# A nanobody on the helical face of acyl carrier protein

The surface this nanobody covers is largely helical, with exposed hydrophobic side chains lying among acidic ones. It belongs to a bacterial acyl carrier protein, which carries growing acyl chains during fatty acid synthesis.

Target sequence: MTTANVEQKVKNIIADQLGVGEDEIKITSSFIEDLGADSLDIVELVMAMEEEFEVEIPDEEAENIKTVQDAVNYITTHKK

Starting nanobody: QVQLVESGGGLVQAGGSLRLSCAASESISSFYPMGWFRQAPGPEREFVATIRMSSGRTYYRNSVKGRFTISRDNAKNTVYLQMNNMKPEDTAVYYCAALRSYELGRGFRYDYWGQGTQVTVSS

A model of the two together, with the target as the first chain:
Amino acid sequence: MTTANVEQKVKNIIADQLGVGEDEIKITSSFIEDLGADSLDIVELVMAMEEEFEVEIPDEEAENIKTVQDAVNYITTHKK
Amino acid sequence: QVQLVESGGGLVQAGGSLRLSCAASESISSFYPMGWFRQAPGPEREFVATIRMSSGRTYYRNSVKGRFTISRDNAKNTVYLQMNNMKPEDTAVYYCAALRSYELGRGFRYDYWGQGTQVTVSS
Repeated sequence: MTTANVEQKVKNIIADQLGVGEDEIKITSSFIEDLGADSLDIVELVMAMEEEFEVEIPDEEAENIKTVQDAVNYITTHKK
Repeated sequence: QVQLVESGGGLVQAGGSLRLSCAASESISSFYPMGWFRQAPGPEREFVATIRMSSGRTYYRNSVKGRFTISRDNAKNTVYLQMNNMKPEDTAVYYCAALRSYELGRGFRYDYWGQGTQVTVSS
């Protein structure tokens, strides 16, 4: 799966989980500060990404995933 | 039909501990995650903790991290919530929930819910 395909799927997941329009989601968007995610949203986003991309995102890595770009970067380097 | 039955609720003084159990009518390994939610007086049910059944990985609401522990016993088809150092704000009806499988577009809309067990923390 290419980086562009990963980015689009990540945006789809975010739109679905947070109830925001895809047009509100920029690659630089912060989940908490820009997209309004709370702690449950973050957990569900992490679990959704793990399922959709068949990756594991340990707590220490999840703490570093704060923006859409962070998520895309992690998945691109760890997906199979 | 899947049934989830919570037990272990009750009255506890601040600083005390309780352990909740959620017994499932079938193998808990068949679920994608199971978790605990709570409802205090107010409009929204609040996430507490979840466990991903495939890996055993756990996730917590920040306000309970370090005080609460979710765990499982596959042989007993039971998920637990160990609640330590409890505070009055932990007072709520606690619900066990399970999701059969994750599906994009439907998110984490848990399929199965227990009846709830009341937890009251006195000051």

Residues are numbered sequentially along each chain, not by an antibody scheme. All structures and binding outcomes here are computed, not measured. Every replacement is in the binder, and each mutant is made from and compared with the working design, the best one so far.

## The three CDR loops

How should P33A+Y59I+Y102F rank against the working design in predicted binding? In CDR1, P33 rests on target M47. In CDR2, Y59 lies against target V43 and M47 and hydrogen-bonds to E50. In CDR3, Y102 contacts target A48, E51 and E52.

Result: Below it. No reliable binding arrangement emerges, and the three replacements cannot be judged separately.

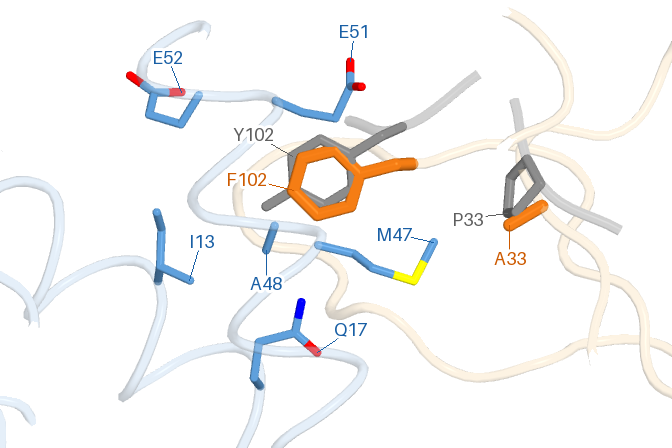
Y102F and P33A near target M47, A48, E51 and E52, with old side chains gray, new ones orange and target residues blue. Only one of the repeated predictions is pictured each time, with dashes for its possible hydrogen bonds; the text follows the consensus of the predictions, so the two can differ.

Suppose Y32H+R52Y+Y59F is introduced: what happens to predicted binding? Y32 in CDR1 hydrogen-bonds to target E51, R52 in CDR2 forms salt bridges with target E50 and E51, and Y59 hydrogen-bonds to target E50.

Result: It probably weakens. The mutant's placement is uncertain. Changing three partners of these glutamates together may cost too much polar bonding.

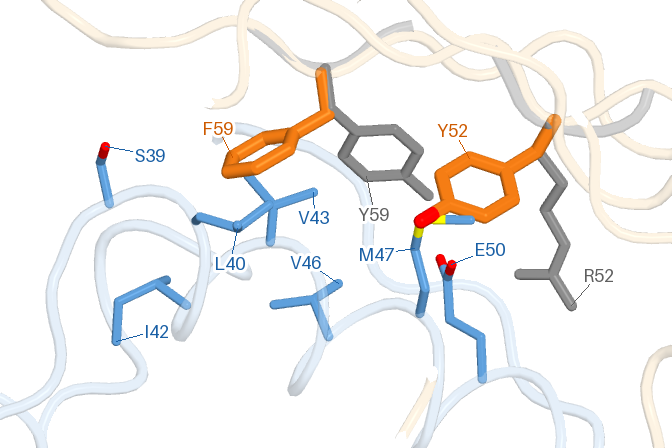
Y59F and R52Y, laid onto the earlier pose, near target V43, M47 and E50.

Is binding predicted to be tighter or looser after Y32Q+Y102T+L104V? Both tyrosines touch target E51, while L104 in CDR3 sits against target I13 and E52.

Result: Looser. The complex cannot be modelled with confidence. All three side chains shrink, so lost packing is a plausible cause.

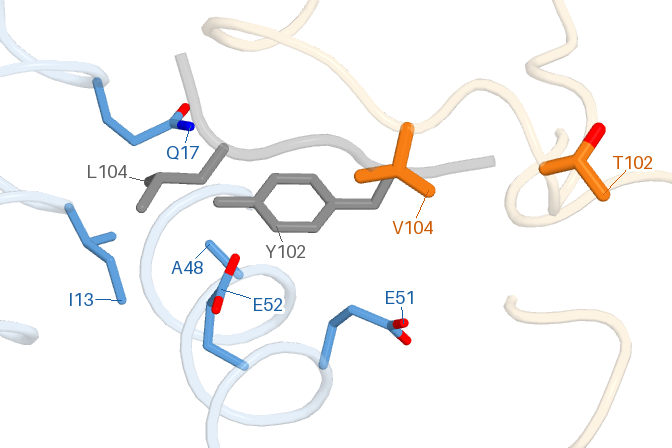
Y102T and L104V, laid onto the earlier pose, near target I13, A48, E51 and E52.

## Around target M47, E50 and E51

In which direction does R52Y alone move predicted binding? It removes the arginine that pairs with target E50 and E51.

Result: No clear direction, so R52 stays. The tyrosine settles on target V43 and M47. Binder L104 gains contact with target N12 and the backbone of binder F108 hydrogen-bonds to target Q17, while binder Y102 leaves target E52. The new contacts may offset the lost salt bridges.

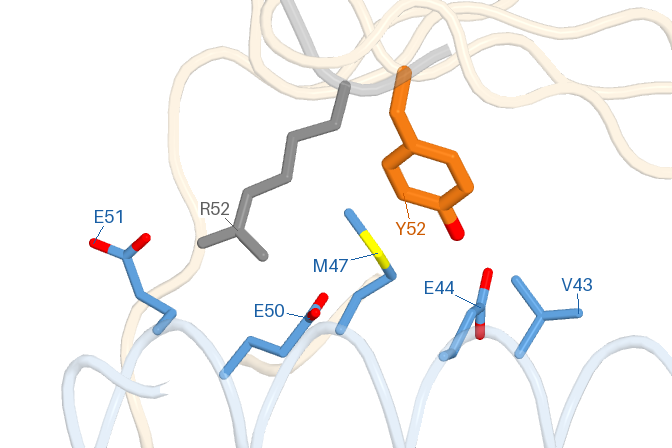
R52Y beside target V43, M47, E50 and E51.

Would you expect Y32R to help the binder engage? Y32 both leans on target E51 and hydrogen-bonds to it.

Result: No, it is predicted to hinder engagement. No dependable pose is found. Although arginine complements glutamate in charge, a flexible chain may be a poor substitute for the flat ring.

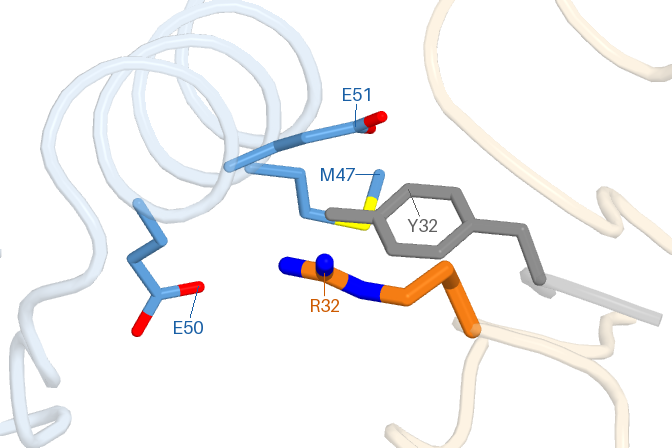
Y32R beside target M47, E50 and E51.

Where should P33A alone rank in predicted binding? The proline ring lies against target M47.

Result: Above the working design, and P33A is carried forward. Alanine only grazes M47, and binder Y102 exchanges its packing on target E52 for a hydrogen bond. Removing proline may let CDR1 relax, though the contacts do not establish this.

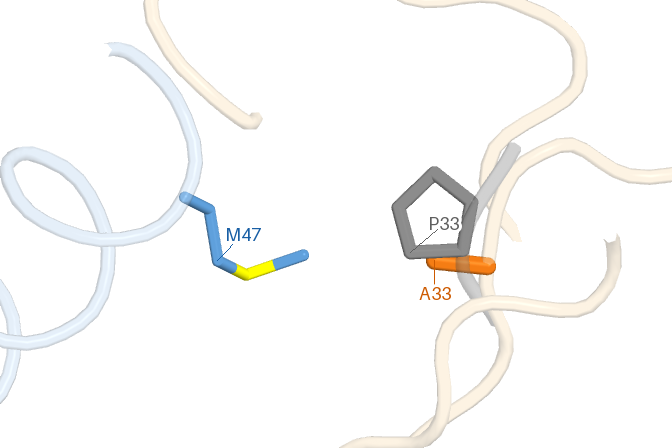
P33A beside target M47.

## CDR3 and the neighbouring loops

If F108P is introduced, what happens to predicted binding? F108 in CDR3 covers target E44, M47 and A48.

Result: It probably weakens. The binder has no convincing placement. Proline lacks the ring's reach and also restricts the loop's backbone.

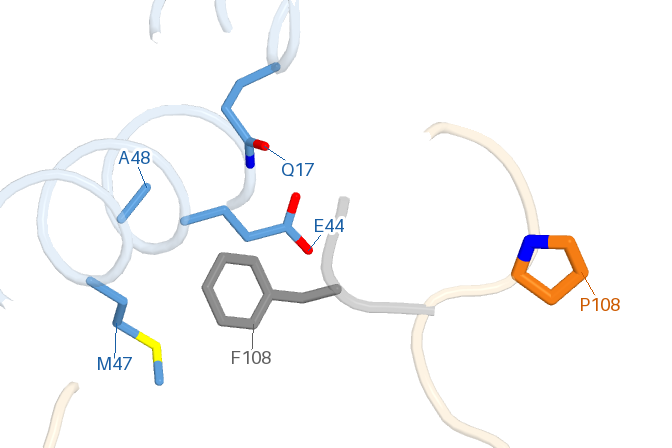
F108P, laid onto the earlier pose, near target E44, M47 and A48.

Tighter or looser predicted binding after Y102R? Y102 lies on target A48 and E51 and hydrogen-bonds to E52.

Result: Looser. Arginine merely brushes target Q17, A48 and E51, forming no salt bridge. Binder L104 loses target I13 and binder F108 loses target A48, suggesting that the tyrosine helps seat the loop.

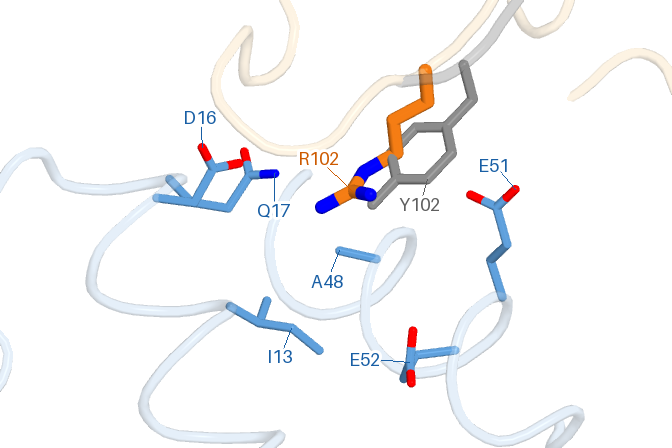
Y102R near target Q17, A48, E51 and E52.

Which way does predicted binding move with Y32Q+R52K+R57K? Y32 bonds to target E51. R52 now pairs with target E50 and hydrogen-bonds to the M47 backbone. R57 in CDR2 pairs with target E50 and D59 and bonds to the I57 backbone.

Result: Downward. The pose is unresolved. Lysine keeps the charge but offers fewer hydrogen bonds than arginine, although losing Y32 could equally be responsible.

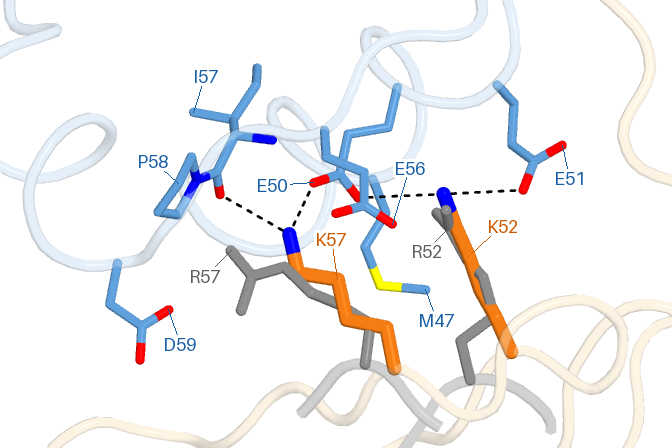
R57K and R52K near target M47, E50, I57 and D59.

Should F108A help engagement? It reduces the ring lying over target E44, M47 and A48 to a methyl group.

Result: No, it is predicted to hinder engagement severely. No trustworthy complex forms. Since alanine lacks proline's backbone restriction, the missing ring is the likely problem in both mutants.

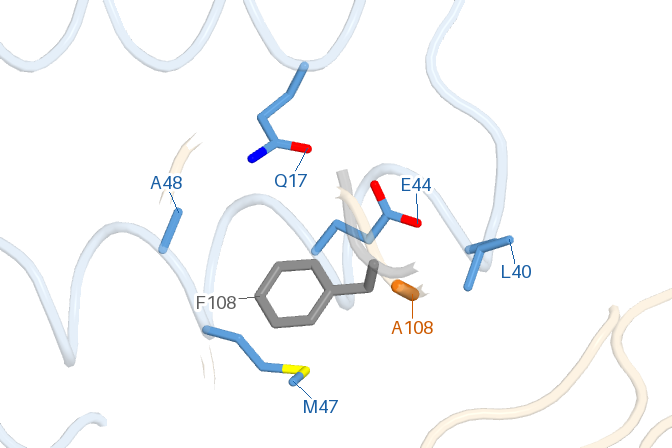
F108A near target E44, M47 and A48.

## CDR1 and CDR2 over the central helix

With A33 in place, how should Y32R rank in predicted binding? Y32 still packs against target E51 and hydrogen-bonds to it.

Result: Far below the working design. Again the binder cannot be placed reliably, which supports the idea that charge cannot replace the ring here.

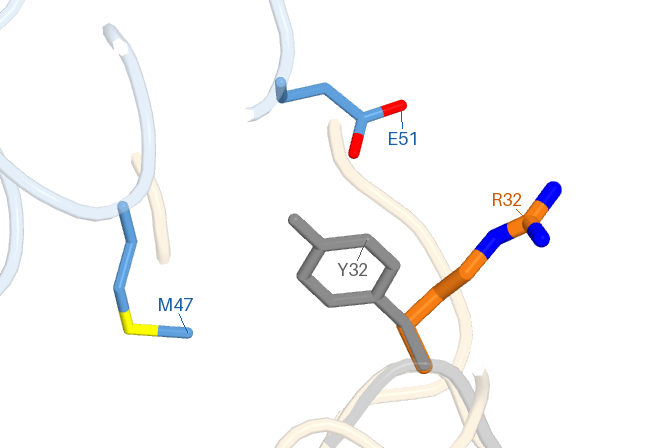
Y32R, laid onto the earlier pose, near target M47 and E51.

Suppose Y59G is introduced: how does predicted binding respond? The binder gives up a side chain that covers target V43 and M47 and hydrogen-bonds to E50.

Result: It likely improves, and Y59G joins the working design. The glycine hardly touches target D59, but the whole binder shifts. Binder Y32 and A33 now pack on target M47, and the backbone of framework F47 bonds to target S39. Lost are the contacts of binder F47 with target L40, binder R52 with the target M47 backbone, and binder Y102 with target A48. Removing bulk seems to permit a better overall fit.

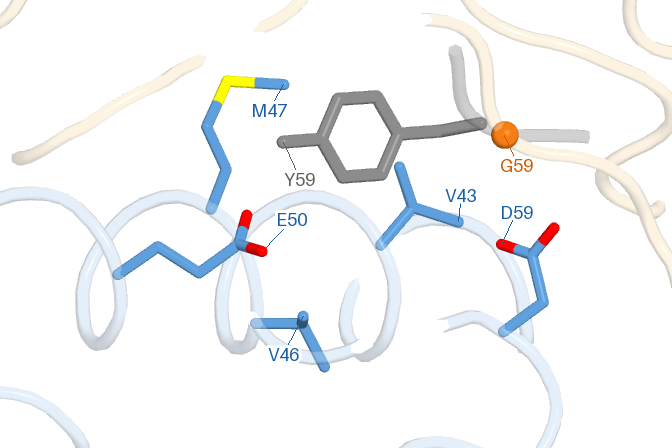
Y59G near target V43, M47, E50 and D59.

Is Y32R+G105Q+R109G predicted to bind more tightly or more loosely? Y32 now touches target M47 as well as bonding to E51. In CDR3, G105 skims target D16, while R109 rests on target Q17 and bonds to the backbone of D16 and Q17.

Result: Much more loosely. No credible pose appears. Given its earlier showings, Y32R could suffice, so little can be concluded about the other two.

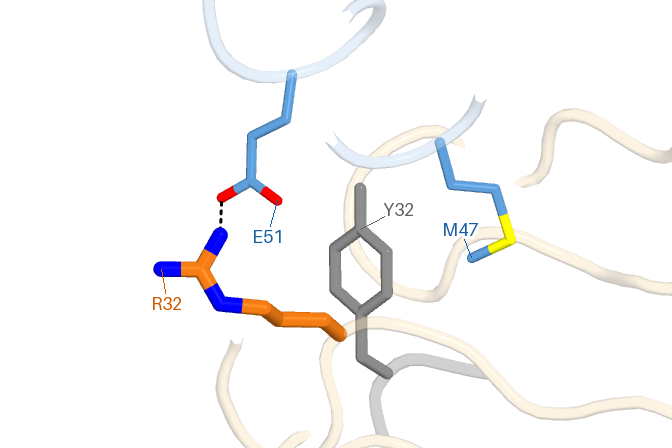
Y32R beside target M47 and E51.

In the shifted pose, which way does R52Y move predicted binding? R52 now lies on target M47 and keeps its salt bridge to E50.

Result: Sharply downward. The modelled placement becomes unreliable. This replacement was neutral earlier, so its effect appears to depend on its neighbours. With binder Y59 gone, the remaining link to target E50 may matter more.

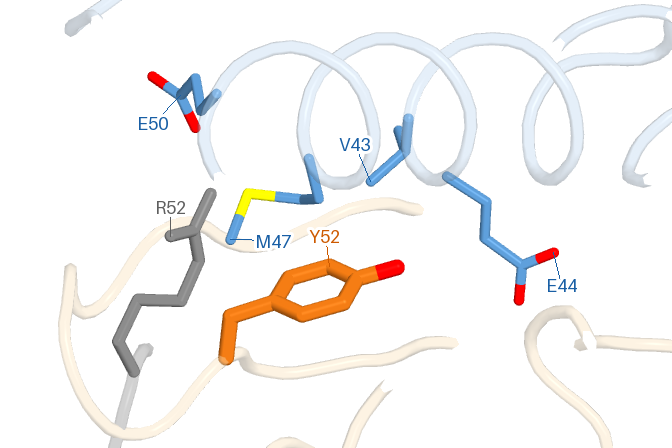
R52Y near target V43, M47 and E50.

## From target Q17 to the hydrophobic patch

Would you expect R109Y to help? R109 contacts target Q17 and hydrogen-bonds to the backbone of D16 and Q17.

Result: No, predicted engagement is far poorer. There is no secure pose. Arginine can donate hydrogen bonds to adjacent backbone carbonyls, which a single tyrosine hydroxyl probably cannot match.

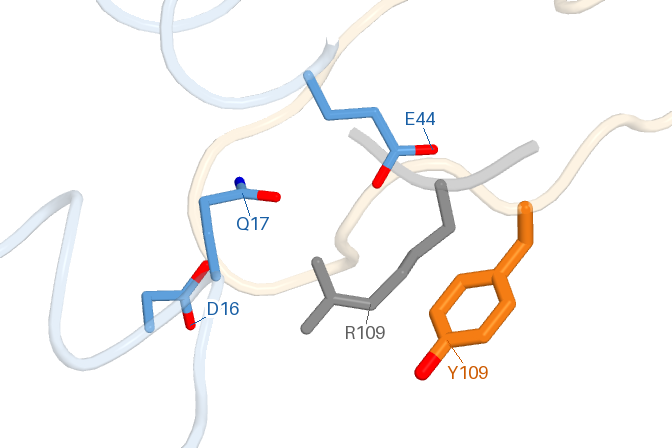
R109Y near target D16, Q17 and E44.

How should G107L rank in predicted binding? G107 in CDR3 makes only glancing contact with target Q17.

Result: Far below the working design. The complex is not confidently predicted. Leucine may crowd the target helix or disfavor a turn that glycine allows.

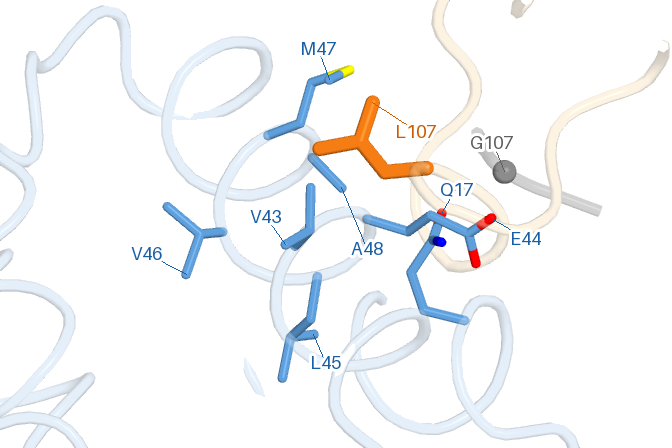
G107L, laid onto the earlier pose, near target Q17, E44, M47 and A48.

What happens to predicted binding if R52Y+L99V+Y110W is introduced? R52 touches target M47 and pairs with E50. In CDR3, L99 contacts target M47, and Y110 lies on target L40 and E44, its backbone bonding to E44.

Result: It likely improves, and all three replacements are kept. Y52 packs on target M47 and E50 and hydrogen-bonds to E50. V99 retains target M47, while W110 spans target V43, E44 and M47 and preserves the backbone bond. Binder Y32 gains packing on target E51, whereas binder R57 loses its bond to target I57 and binder N62 leaves target E63. Because R52Y alone fares so badly on this background, the CDR3 changes probably help accommodate it, but neither is isolated.

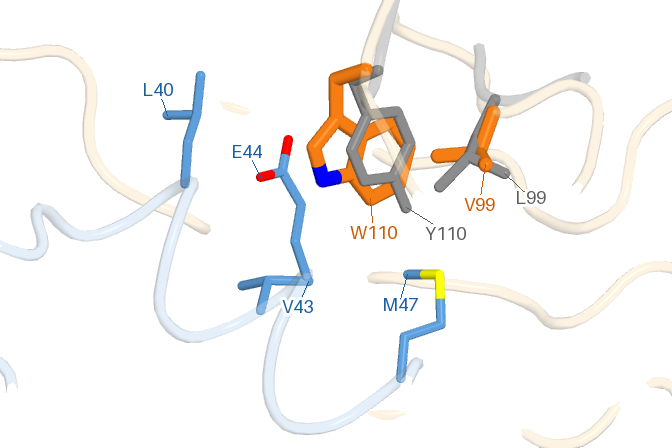
Y110W and L99V near target L40, V43, E44 and M47.

Tighter or looser predicted binding after F108E? The ring now covers target M47, A48 and E51, and its backbone bonds to target Q17.

Result: Much looser. The binder finds no well-defined position. Glutamate removes the ring and probably adds repulsion from target E44 and E51.

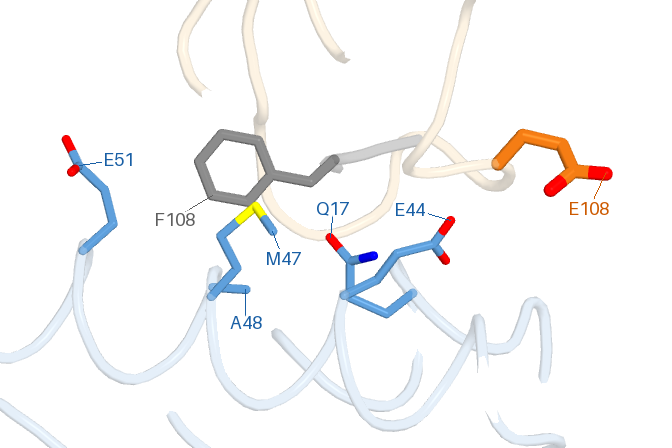
F108E, laid onto the earlier pose, near target E44, M47, A48 and E51.

In which direction does E103D move predicted binding? This CDR3 glutamate has no consistent contact with the target.

Result: Neither way, so E103 stays. Aspartate also stays clear of the target, and shortening an unengaged side chain while keeping its charge would be expected to matter little.

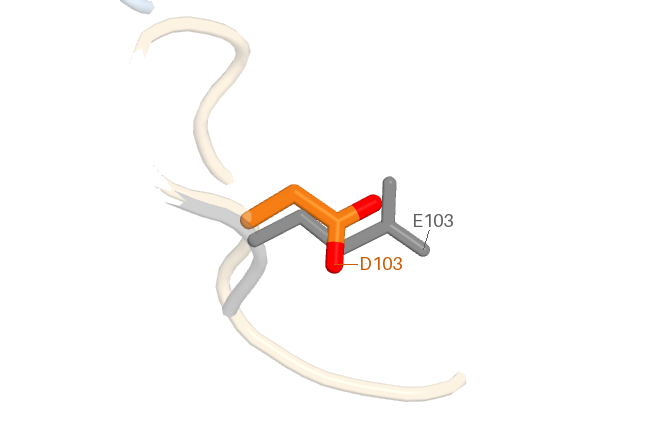
E103D, with no target residue close enough to be drawn.

## What this surface wants

The best design carries P33A+R52Y+Y59G+L99V+Y110W. It is predicted to bind far better than the start, with moderate confidence in the modelled interface.

Final nanobody: QVQLVESGGGLVQAGGSLRLSCAASESISSFYAMGWFRQAPGPEREFVATIYMSSGRTGYRNSVKGRFTISRDNAKNTVYLQMNNMKPEDTAVYYCAAVRSYELGRGFRWDYWGQGTQVTVSS

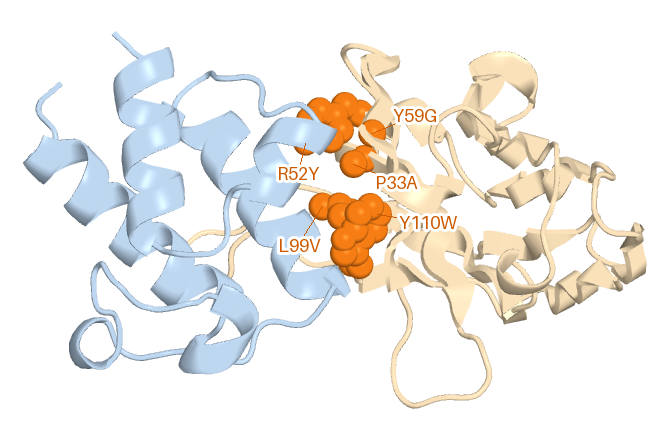
The whole final complex, with the target pale blue, the binder pale orange and side chains that differ from the start as orange spheres.

The predictions favor surrounding target M47 with aromatic and small nonpolar side chains: binder Y32, A33, Y52, V99, F108 and W110. The rings at 32 and 108 have the strongest support from single replacements. Framework F37 and W113 extend the cover to target L40, and framework F47 to target V43, though these positions are untested.

Around that patch, the models favor well-placed polar partners. Binder Y32 bonds to target E51, binder Y52 and R57 to target E50, and binder R109 to the backbone of target D16 and Q17. Binder Y102 ends up bonding to target D16, and framework K65 pairs with target D59 and E60. Glycine is favored at binder positions 59 and 107, and tyrosine at 52 is an advantage only in combination with the changes at 99 and 110.

The predictions argue against shrinking or charging binder F108, putting leucine at 107, or exchanging R109 for tyrosine. They also discourage arginine at binder positions 32 and 102: even on this acidic target, added positive charge does not appear to make up for a well-seated ring.